Substitutions in a nanobody designed against IcaR

The target, the bacterial biofilm regulator IcaR: MPRGKKAEVRKREIVEQFYQVIVEDGLERASLARIAERLSVSPSLLIHHFKNKDELILQLMDYILGKYAESFSAMIDAIQGSRQRISSILDLIFSREWTKTIDDRVYITCLHLGQQNNKAKRRLQGMYRIYIDMLEKEFEQYADDNPELEIEPEKLVRLIISVQEGLDIFKDLFPDDRNFQDLGSYVKPLILNILKT

The starting binder, a 117-residue nanobody: QVQLVESGGGLVQAGDSLRLSCAASGRYDRTFLMGWFRQAPGKERERVASIIIFNGFIDYADSVKGRFTISRDNAKRTLYLQMNTLKPEDTAVYYCAAVEPMNGYYWGQGTQVTVSS

Folding the sequences together gives this model.
């Protein structure tokens, strides 16, 4: 294996183990030392591939978004008709299955890094561009199929993402507040009403 | 992690019926889509049938509509594909799939279905 490709395979393996450590132990306990232990490698090897834990967190975010994109595409491929796809998208992104997967504190940490560093900010913007583009494609298709409705897909998608992302944070922050826990079931009908479906 | 094991494949004649089963084990609560895919020799893997867990929406490939039925027994954690009126062009390795938000596709090892004329 060429040296450049061997280094990239090693980086991916480290990111995947970091993800597993977070799933098993939580973000607070996900240290470079813990990851090194799990991979049976020295901590200095990890530092060789990554500048610090913050860079590893940004790499993890990219990995996570890639997996969500794959899963989103799988659902879209399984549904015929733009109306049914939109309804299923709303069910999915507000579902327990969508929100169970990773600690929202990784997300908040990434947003914090973006406030401290323009490079981190641009990276986060790029990651979210992929998510926005995937949703816009589906809402634009729906708008094209229903031209009489005069839907603004770009603004609607940004509204939906903002609500979904905020809800995930507040569900974690307020675990016993039923109004936050159940808000997704309130939001979906409102969005569907805008779409006249 | 969800693990998938298919069974029920075999050699049958055109017009026969066959029922495939997919037993799911391990962590299953994050799966939002399950389906059957197939791959004939020299061809790409194609979706045959799928079910979205949270709303029950089912979809079939045009080539199998009216002949195949997907169903799920949640208590047994088993996905089924009832294949009626089999044709030689249905010959393929059939794969069970599960999709999770963070992990994408999980695949079984596949089960061979061969339909002779």
């Amino acid at each position: 294996m060429p040296r450049g490709k061997k280094a990239e395979v090693r980086k991916r393996e480290i990111v995947e183990q970091f993800y597993q450590v977070i799933v098993e132990d939580g973000l607070e306990r996900a240290s470079l030392a813990r990851i090194a232990e799990r991979l049976s490698v020295s901590p200095s090897l990890l530092i060789h591939h990554f500048k610090n834990k913050d860079e590893l967190i940004l790499q993890l975010m990219d990995y996570i978004l890639g997996k969500y994109a794959e899963s989103f595409s799988a659902m879209i491929d399984a549904i015929q008709g733009s109306r049914q796809r939109i309804s299923s998208i709303l069910d999915l992104i507000f579902s327990r299955e969508w929100t169970k997967t990773i600690d929202d504190r990784v997300y908040i940490t990434c947003l914090h890094l973006g406030q401290q560093n323009n490079k981190a900010k641009r990276r986060l913007q790029g990651m979210y561009r992929i998510y926005i583009d995937m949703l816009e494609k589906e809402f634009e298709q729906y708008a094209d199929d229903n031209p009489e409705l005069e839907i603004e897909p770009e603004k609607l998608v940004r509204l939906i993402i903002s609500v979904q992302e905020g809800l995930d944070i507040f569900k974690d922050l307020f675990p016993d507040d039923r109004n936050f826990q159940d808000l997704g079931s309130y939001v979906k009908p409102l969005i569907l009403n805008i779409l006249k479906t | 992690q969800v693990q998938l094991v298919e069974s029920g494949g075999g050699l049958v004649q055109a017009g026969d019926s066959l029922r495939l089963s997919c037993a799911a084990s391990g962590r299953y609560d994050r799966t939002f889509l399950m389906g059957w895919f197939r791959q004939a020799p020299g061809k790409e893997r194609e979706r045959v049938a799928s079910i979205i867990i949270f709303n029950g929406f089912i979809d079939y490939a045009d080539s199998v509509k009216g002949r195949f039925t997907i169903s799920r027994d949640n208590a047994k954690r088993t996905l089924y594909l009832q294949m009626n009126t089999l044709k030689p062009e249905d010959t393929a390795v059939y794969y069970c799939a599960a999709v999770e938000p963070m992990n994408g596709y999980y695949w079984g090892q596949g089960t061979q279905v061969t339909v002779s004329s």

The site is mostly helical. It includes target Y19, I64 and Y68, a stretch from S71 to Q80, and another from Q84 to T101. Numbering is sequential along each chain, with no antibody scheme. All structures and effects on binding come from a model, and nothing has been measured. Each mutant is made from, and compared with, the reference: the best design so far.

1. Q: True or false: S50→D + D59→G changes binding very little. A: False; predicted binding deteriorates sharply. In CDR2, S50 grazes target A78, while D59 rests against target A78 and Q80. The mutant has no reliable pose. Glycine removes a contacting side chain and aspartate puts charge beside a nonpolar one, so either could be responsible.

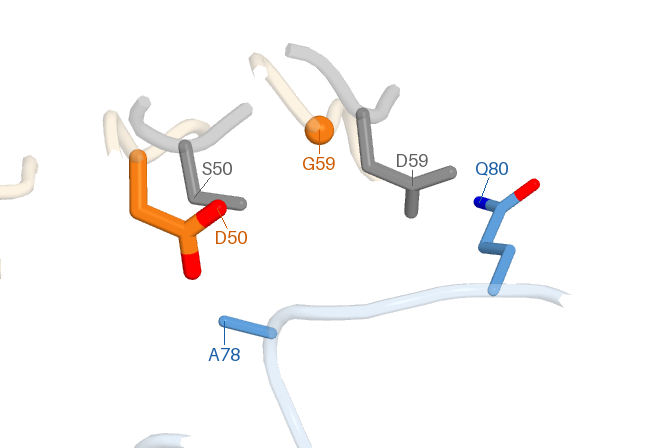
S50→D + D59→G near target A78 and Q80, with old side chains gray, new ones orange and target residues blue. Each close-up shows one of several predicted models, with close polar atoms joined by dashes; the description keeps to bonds found in a majority of the models.

2. Q: Would V99→L + M102→L strengthen the binder's grip? A: No, the predicted grip is far weaker. In CDR3, V99 lies against target S71 and A74, and M102 reaches target Y19, I64, Y68 and T101. The model cannot place the mutant with confidence. Both substitutions stay hydrophobic, which suggests that shape matters here.

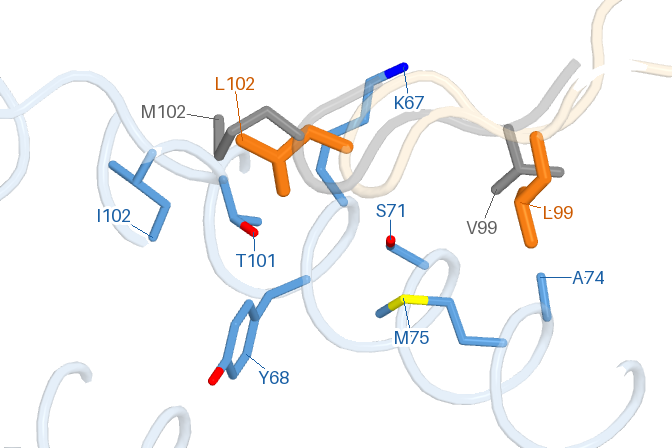
V99→L + M102→L with target Y68, S71, A74 and T101.

3. Q: Would S50→Y + M102→A hurt the binder's grip? A: Yes, it is expected to weaken greatly, and no dependable pose emerges. Alanine is probably too short to reach target Y19, I64 and Y68 as methionine does. Tyrosine may also crowd the space near target A78.

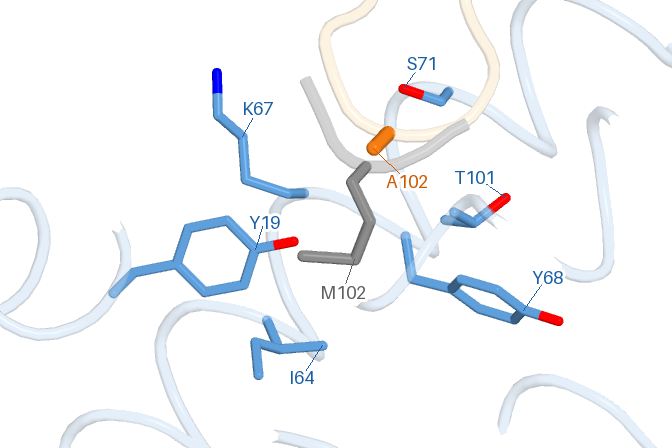
M102→A with target Y19, I64, Y68 and T101.

4. Q: Does D29→Y + F32→D raise, lower or preserve binding? A: It lowers computed binding by a wide margin. In CDR1, D29 only brushes target E97, whereas F32 sits against target S71, M75 and L92. The mutant's position is uncertain, but replacing that ring with a charge in largely nonpolar surroundings is a plausible cost.

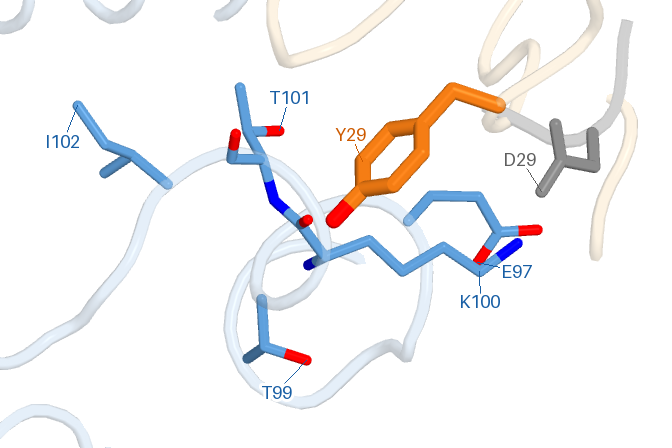
D29→Y, laid onto the reference pose, near target E97, K100 and T101.

5. Q: In which direction does F54→M + G104→S push binding? A: Steeply downward, in the prediction. F54 in CDR2 covers target D91 and L92, and G104 in CDR3 skims target E70 and S71. With no trustworthy pose, the loss could reflect either the missing flat ring or reduced backbone freedom at 104.

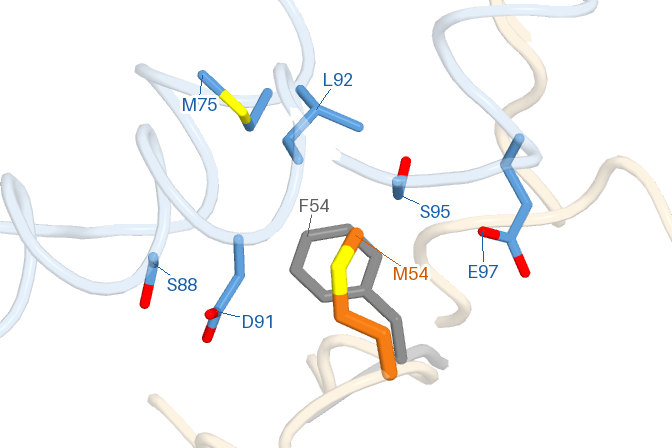
F54→M with target M75, S88, D91 and L92.

6. Q: Does L33→A + N103→S improve or worsen binding? A: It worsens modelled binding greatly. L33 in CDR1 meets target A74, and N103 in CDR3 lies just within reach of target Y19, K67 and E70. Both side chains shrink, and the model finds no convincing pose. Such modest contacts do little to explain so large a loss.

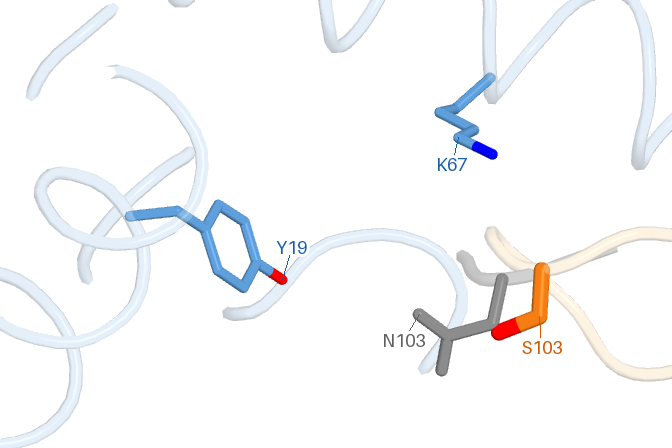
N103→S near target Y19 and K67.

7. Q: True or false: F57→M + D59→L leaves binding about the same. A: False; predicted binding falls a long way. In CDR2, F57 leans on target I79 and Q84, next to D59 on target A78 and Q80. The mutant lacks a reliable pose, so hydrophobic character alone seems insufficient along this edge.

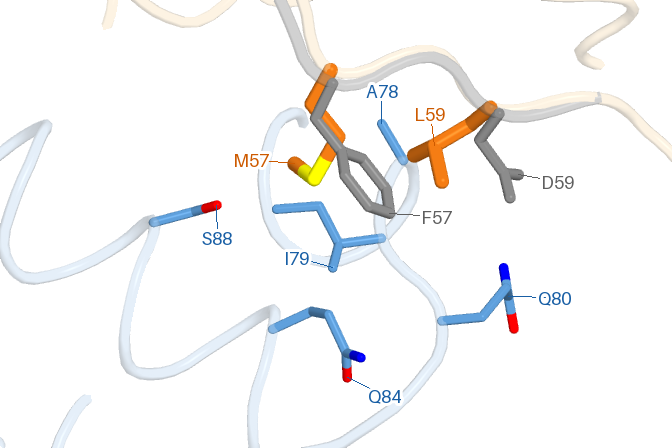
F57→M + D59→L, laid onto the reference pose, near target A78, I79, Q80 and Q84.

8. Q: Would F32→I + V99→L strengthen the grip? A: Yes, the predicted gain is large, and this mutant becomes the reference. I32 keeps target M75 and L92 and exchanges target S71 for E97. L99 keeps target S71 and A74 and adds M75. Binder F54 also reaches target M75, and binder N55 gains a hydrogen bond to target D91, while framework R47 loses its bond to the backbone of target D77. Shrinking one side chain and enlarging another may improve the fit around target M75. Since mutant 2 also carries L99, its loss probably involves L102 or the pairing of L99 with F32.

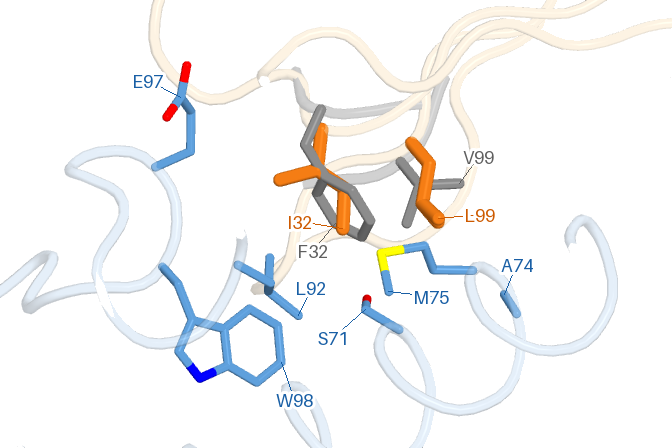
F32→I + V99→L with target S71, A74, M75, L92 and E97.

9. Q: Would F54→A + N55→L hurt the grip? A: Yes, the model expects severe weakening and offers no firm pose. In CDR2, alanine gives up the ring that covers target M75, D91 and L92. Leucine cannot make the side-chain hydrogen bonds that N55 forms with target S88 and D91. Both losses may count.

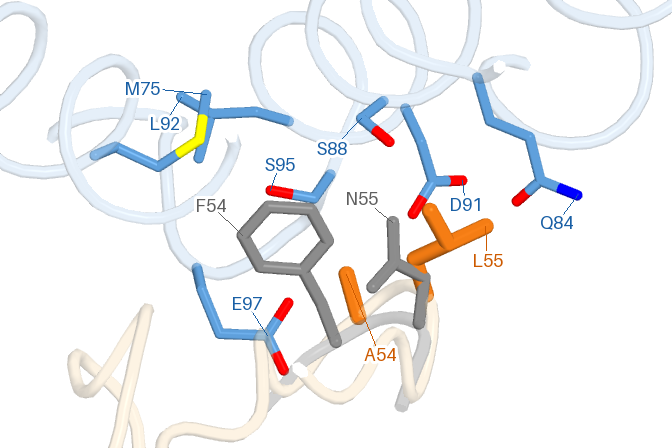
F54→A + N55→L with target M75, S88, D91 and L92.

10. Q: Does I53→T + M102→I raise, lower or preserve binding? A: It raises predicted binding, and both substitutions enter the reference. Position 53 in CDR2 has no steady target contact before or after. Binder I102 keeps target Y19, I64, K67 and Y68 but lets go of target Y63 and T101. Binder R47 regains its bond to target D77. The shorter contact list does not explain the gain. Isoleucine's stiffer, branched shape may suit this patch, or T53 may help indirectly.

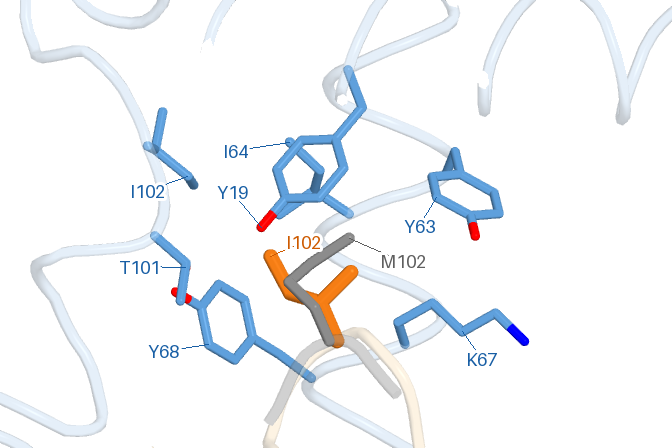
M102→I with target Y19, Y63, I64, K67 and Y68.

11. Q: In which direction does L33→F + N55→D push binding? A: Far downward, by the model's estimate. L33 grazes target A74, M75 and A78, whereas F33 presses on A78. Binder D55 keeps the hydrogen bond to target S88 but loses the one to target D91, and now brings a negative charge close to that aspartate. Repulsion is a likely cause, though the bulkier F33 may contribute.

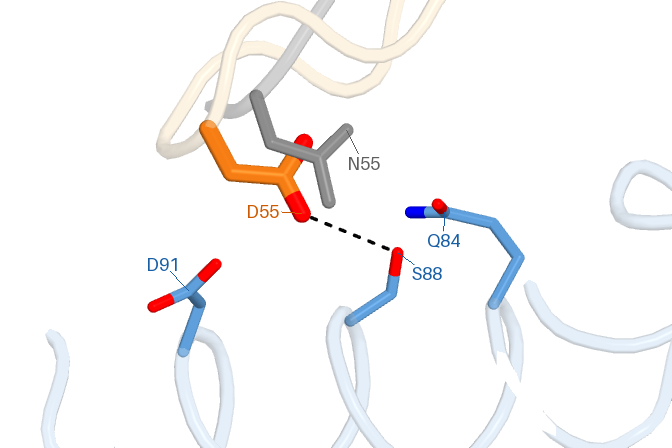
N55→D with target Q84, S88 and D91.

12. Q: Does D59→M + G104→P improve or worsen binding? A: It worsens computed binding markedly. M59 keeps target A78 and trades target Q80 for I79. Where G104 only skims target S71, P104 meets target K67 and E70. Contacts increase, so they do not account for the loss. Proline may strain CDR3, or position 59 may prefer its polar aspartate.

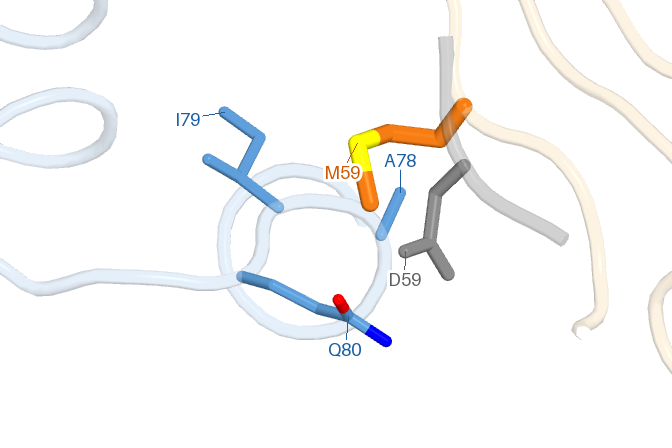
D59→M with target A78, I79 and Q80.

13. Q: True or false: S50→F + F57→S has little effect on binding. A: False; predicted binding drops steeply. F50 loses serine's light touch on target A78 and makes no steady contact. S57 hydrogen-bonds to target Q84 where F57 rests against it. That bond may be poor compensation for the ring, and F50 may crowd its neighbours in the binder.

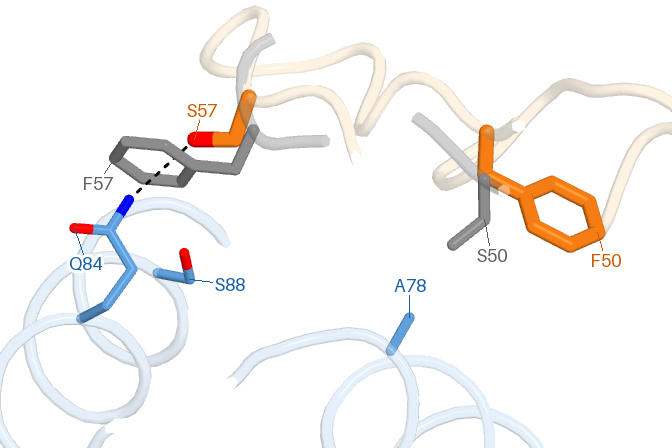
S50→F + F57→S with target A78, Q84 and S88.

14. Q: Would R30→H + I52→L strengthen the grip? A: Yes, predicted binding improves, and this pair joins the reference. In CDR1, R30 contacts target T101, while H30 contacts K100 as well. In CDR2, L52 keeps target I79 and adds M75. Binder F57 also reaches target I79, though R47 again loses its bond to target D77. Mostly neutral histidine may sit more comfortably beside a lysine, and leucine may fill the nonpolar patch better, but their effects cannot be separated.

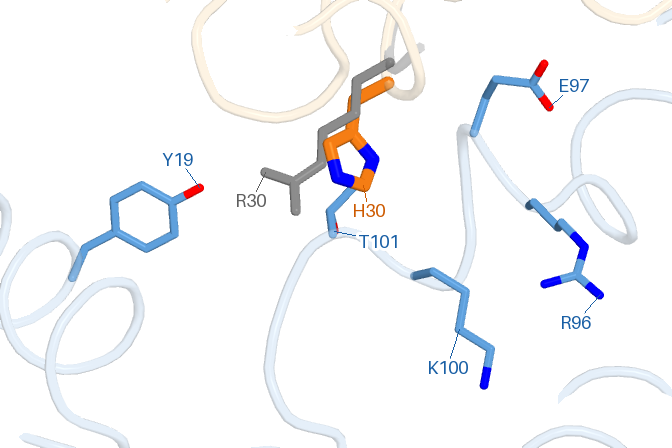
R30→H with target E97, K100 and T101.

15. Q: Would T31→N + L99→Y hurt the grip? A: Yes, the expected loss is large. Position 31 in CDR1 brushes target E97 either way. Y99 keeps target S71, adds A74 and hydrogen-bonds to the backbone of target E70 and S71. However, binder E100 loses its backbone bond to target S71, and binder I32 shifts from target E97 and W98 to S71. The large ring probably displaces nearby contacts worth more than its own.

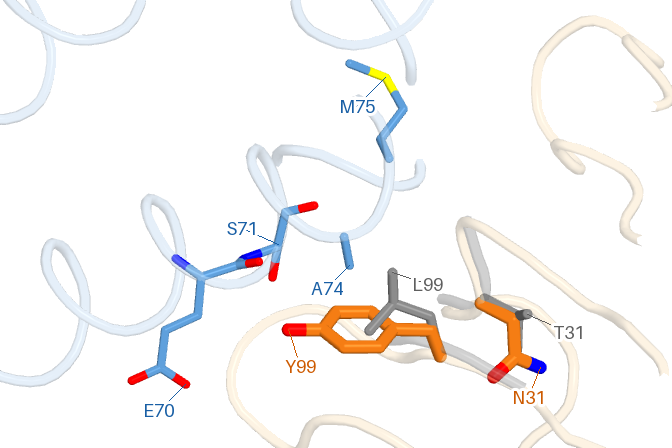
T31→N + L99→Y with target E70, S71, A74 and M75.

The best design overall is mutant 14, carrying R30→H + F32→I + I52→L + I53→T + V99→L + M102→I. Its modelled interface is confident, and its predicted binding is far better than that of the starting binder.

Its sequence: QVQLVESGGGLVQAGDSLRLSCAASGRYDHTILMGWFRQAPGKERERVASILTFNGFIDYADSVKGRFTISRDNAKRTLYLQMNTLKPEDTAVYYCAALEPINGYYWGQGTQVTVSS

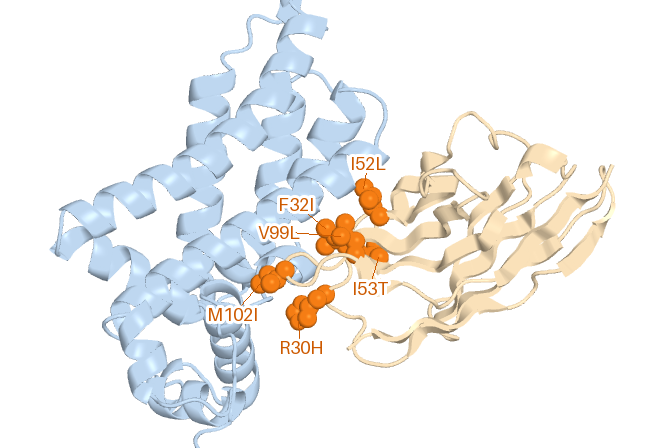
The final complex, with the target pale blue, the binder pale orange and side chains that differ from the start as orange spheres.

What does IcaR want from a binder? Every mutant pairs two substitutions, so preferences at single positions are inferences. The predictions favor medium-sized aliphatic side chains: I32 against target L92, E97 and W98, L52 against target M75 and I79, L99 against target S71, and binder I102 against target Y19, I64, K67 and Y68. They favor aromatic rings at 54, over target M75 and L92, and at 57, over target I79 and Q84, with H30 beside target K100 and T101. Polar anchoring comes from neutral N55, bonded to target S88 and D91, and from the backbones of binder E100 and P101, bonded to target S71.

The predictions also favor leaving binder L33, S50, D59 and G104 alone. They argue against negative charge at 32 or 55, against alanine at 54 or 102, and against a large ring at 99, even one that adds hydrogen bonds.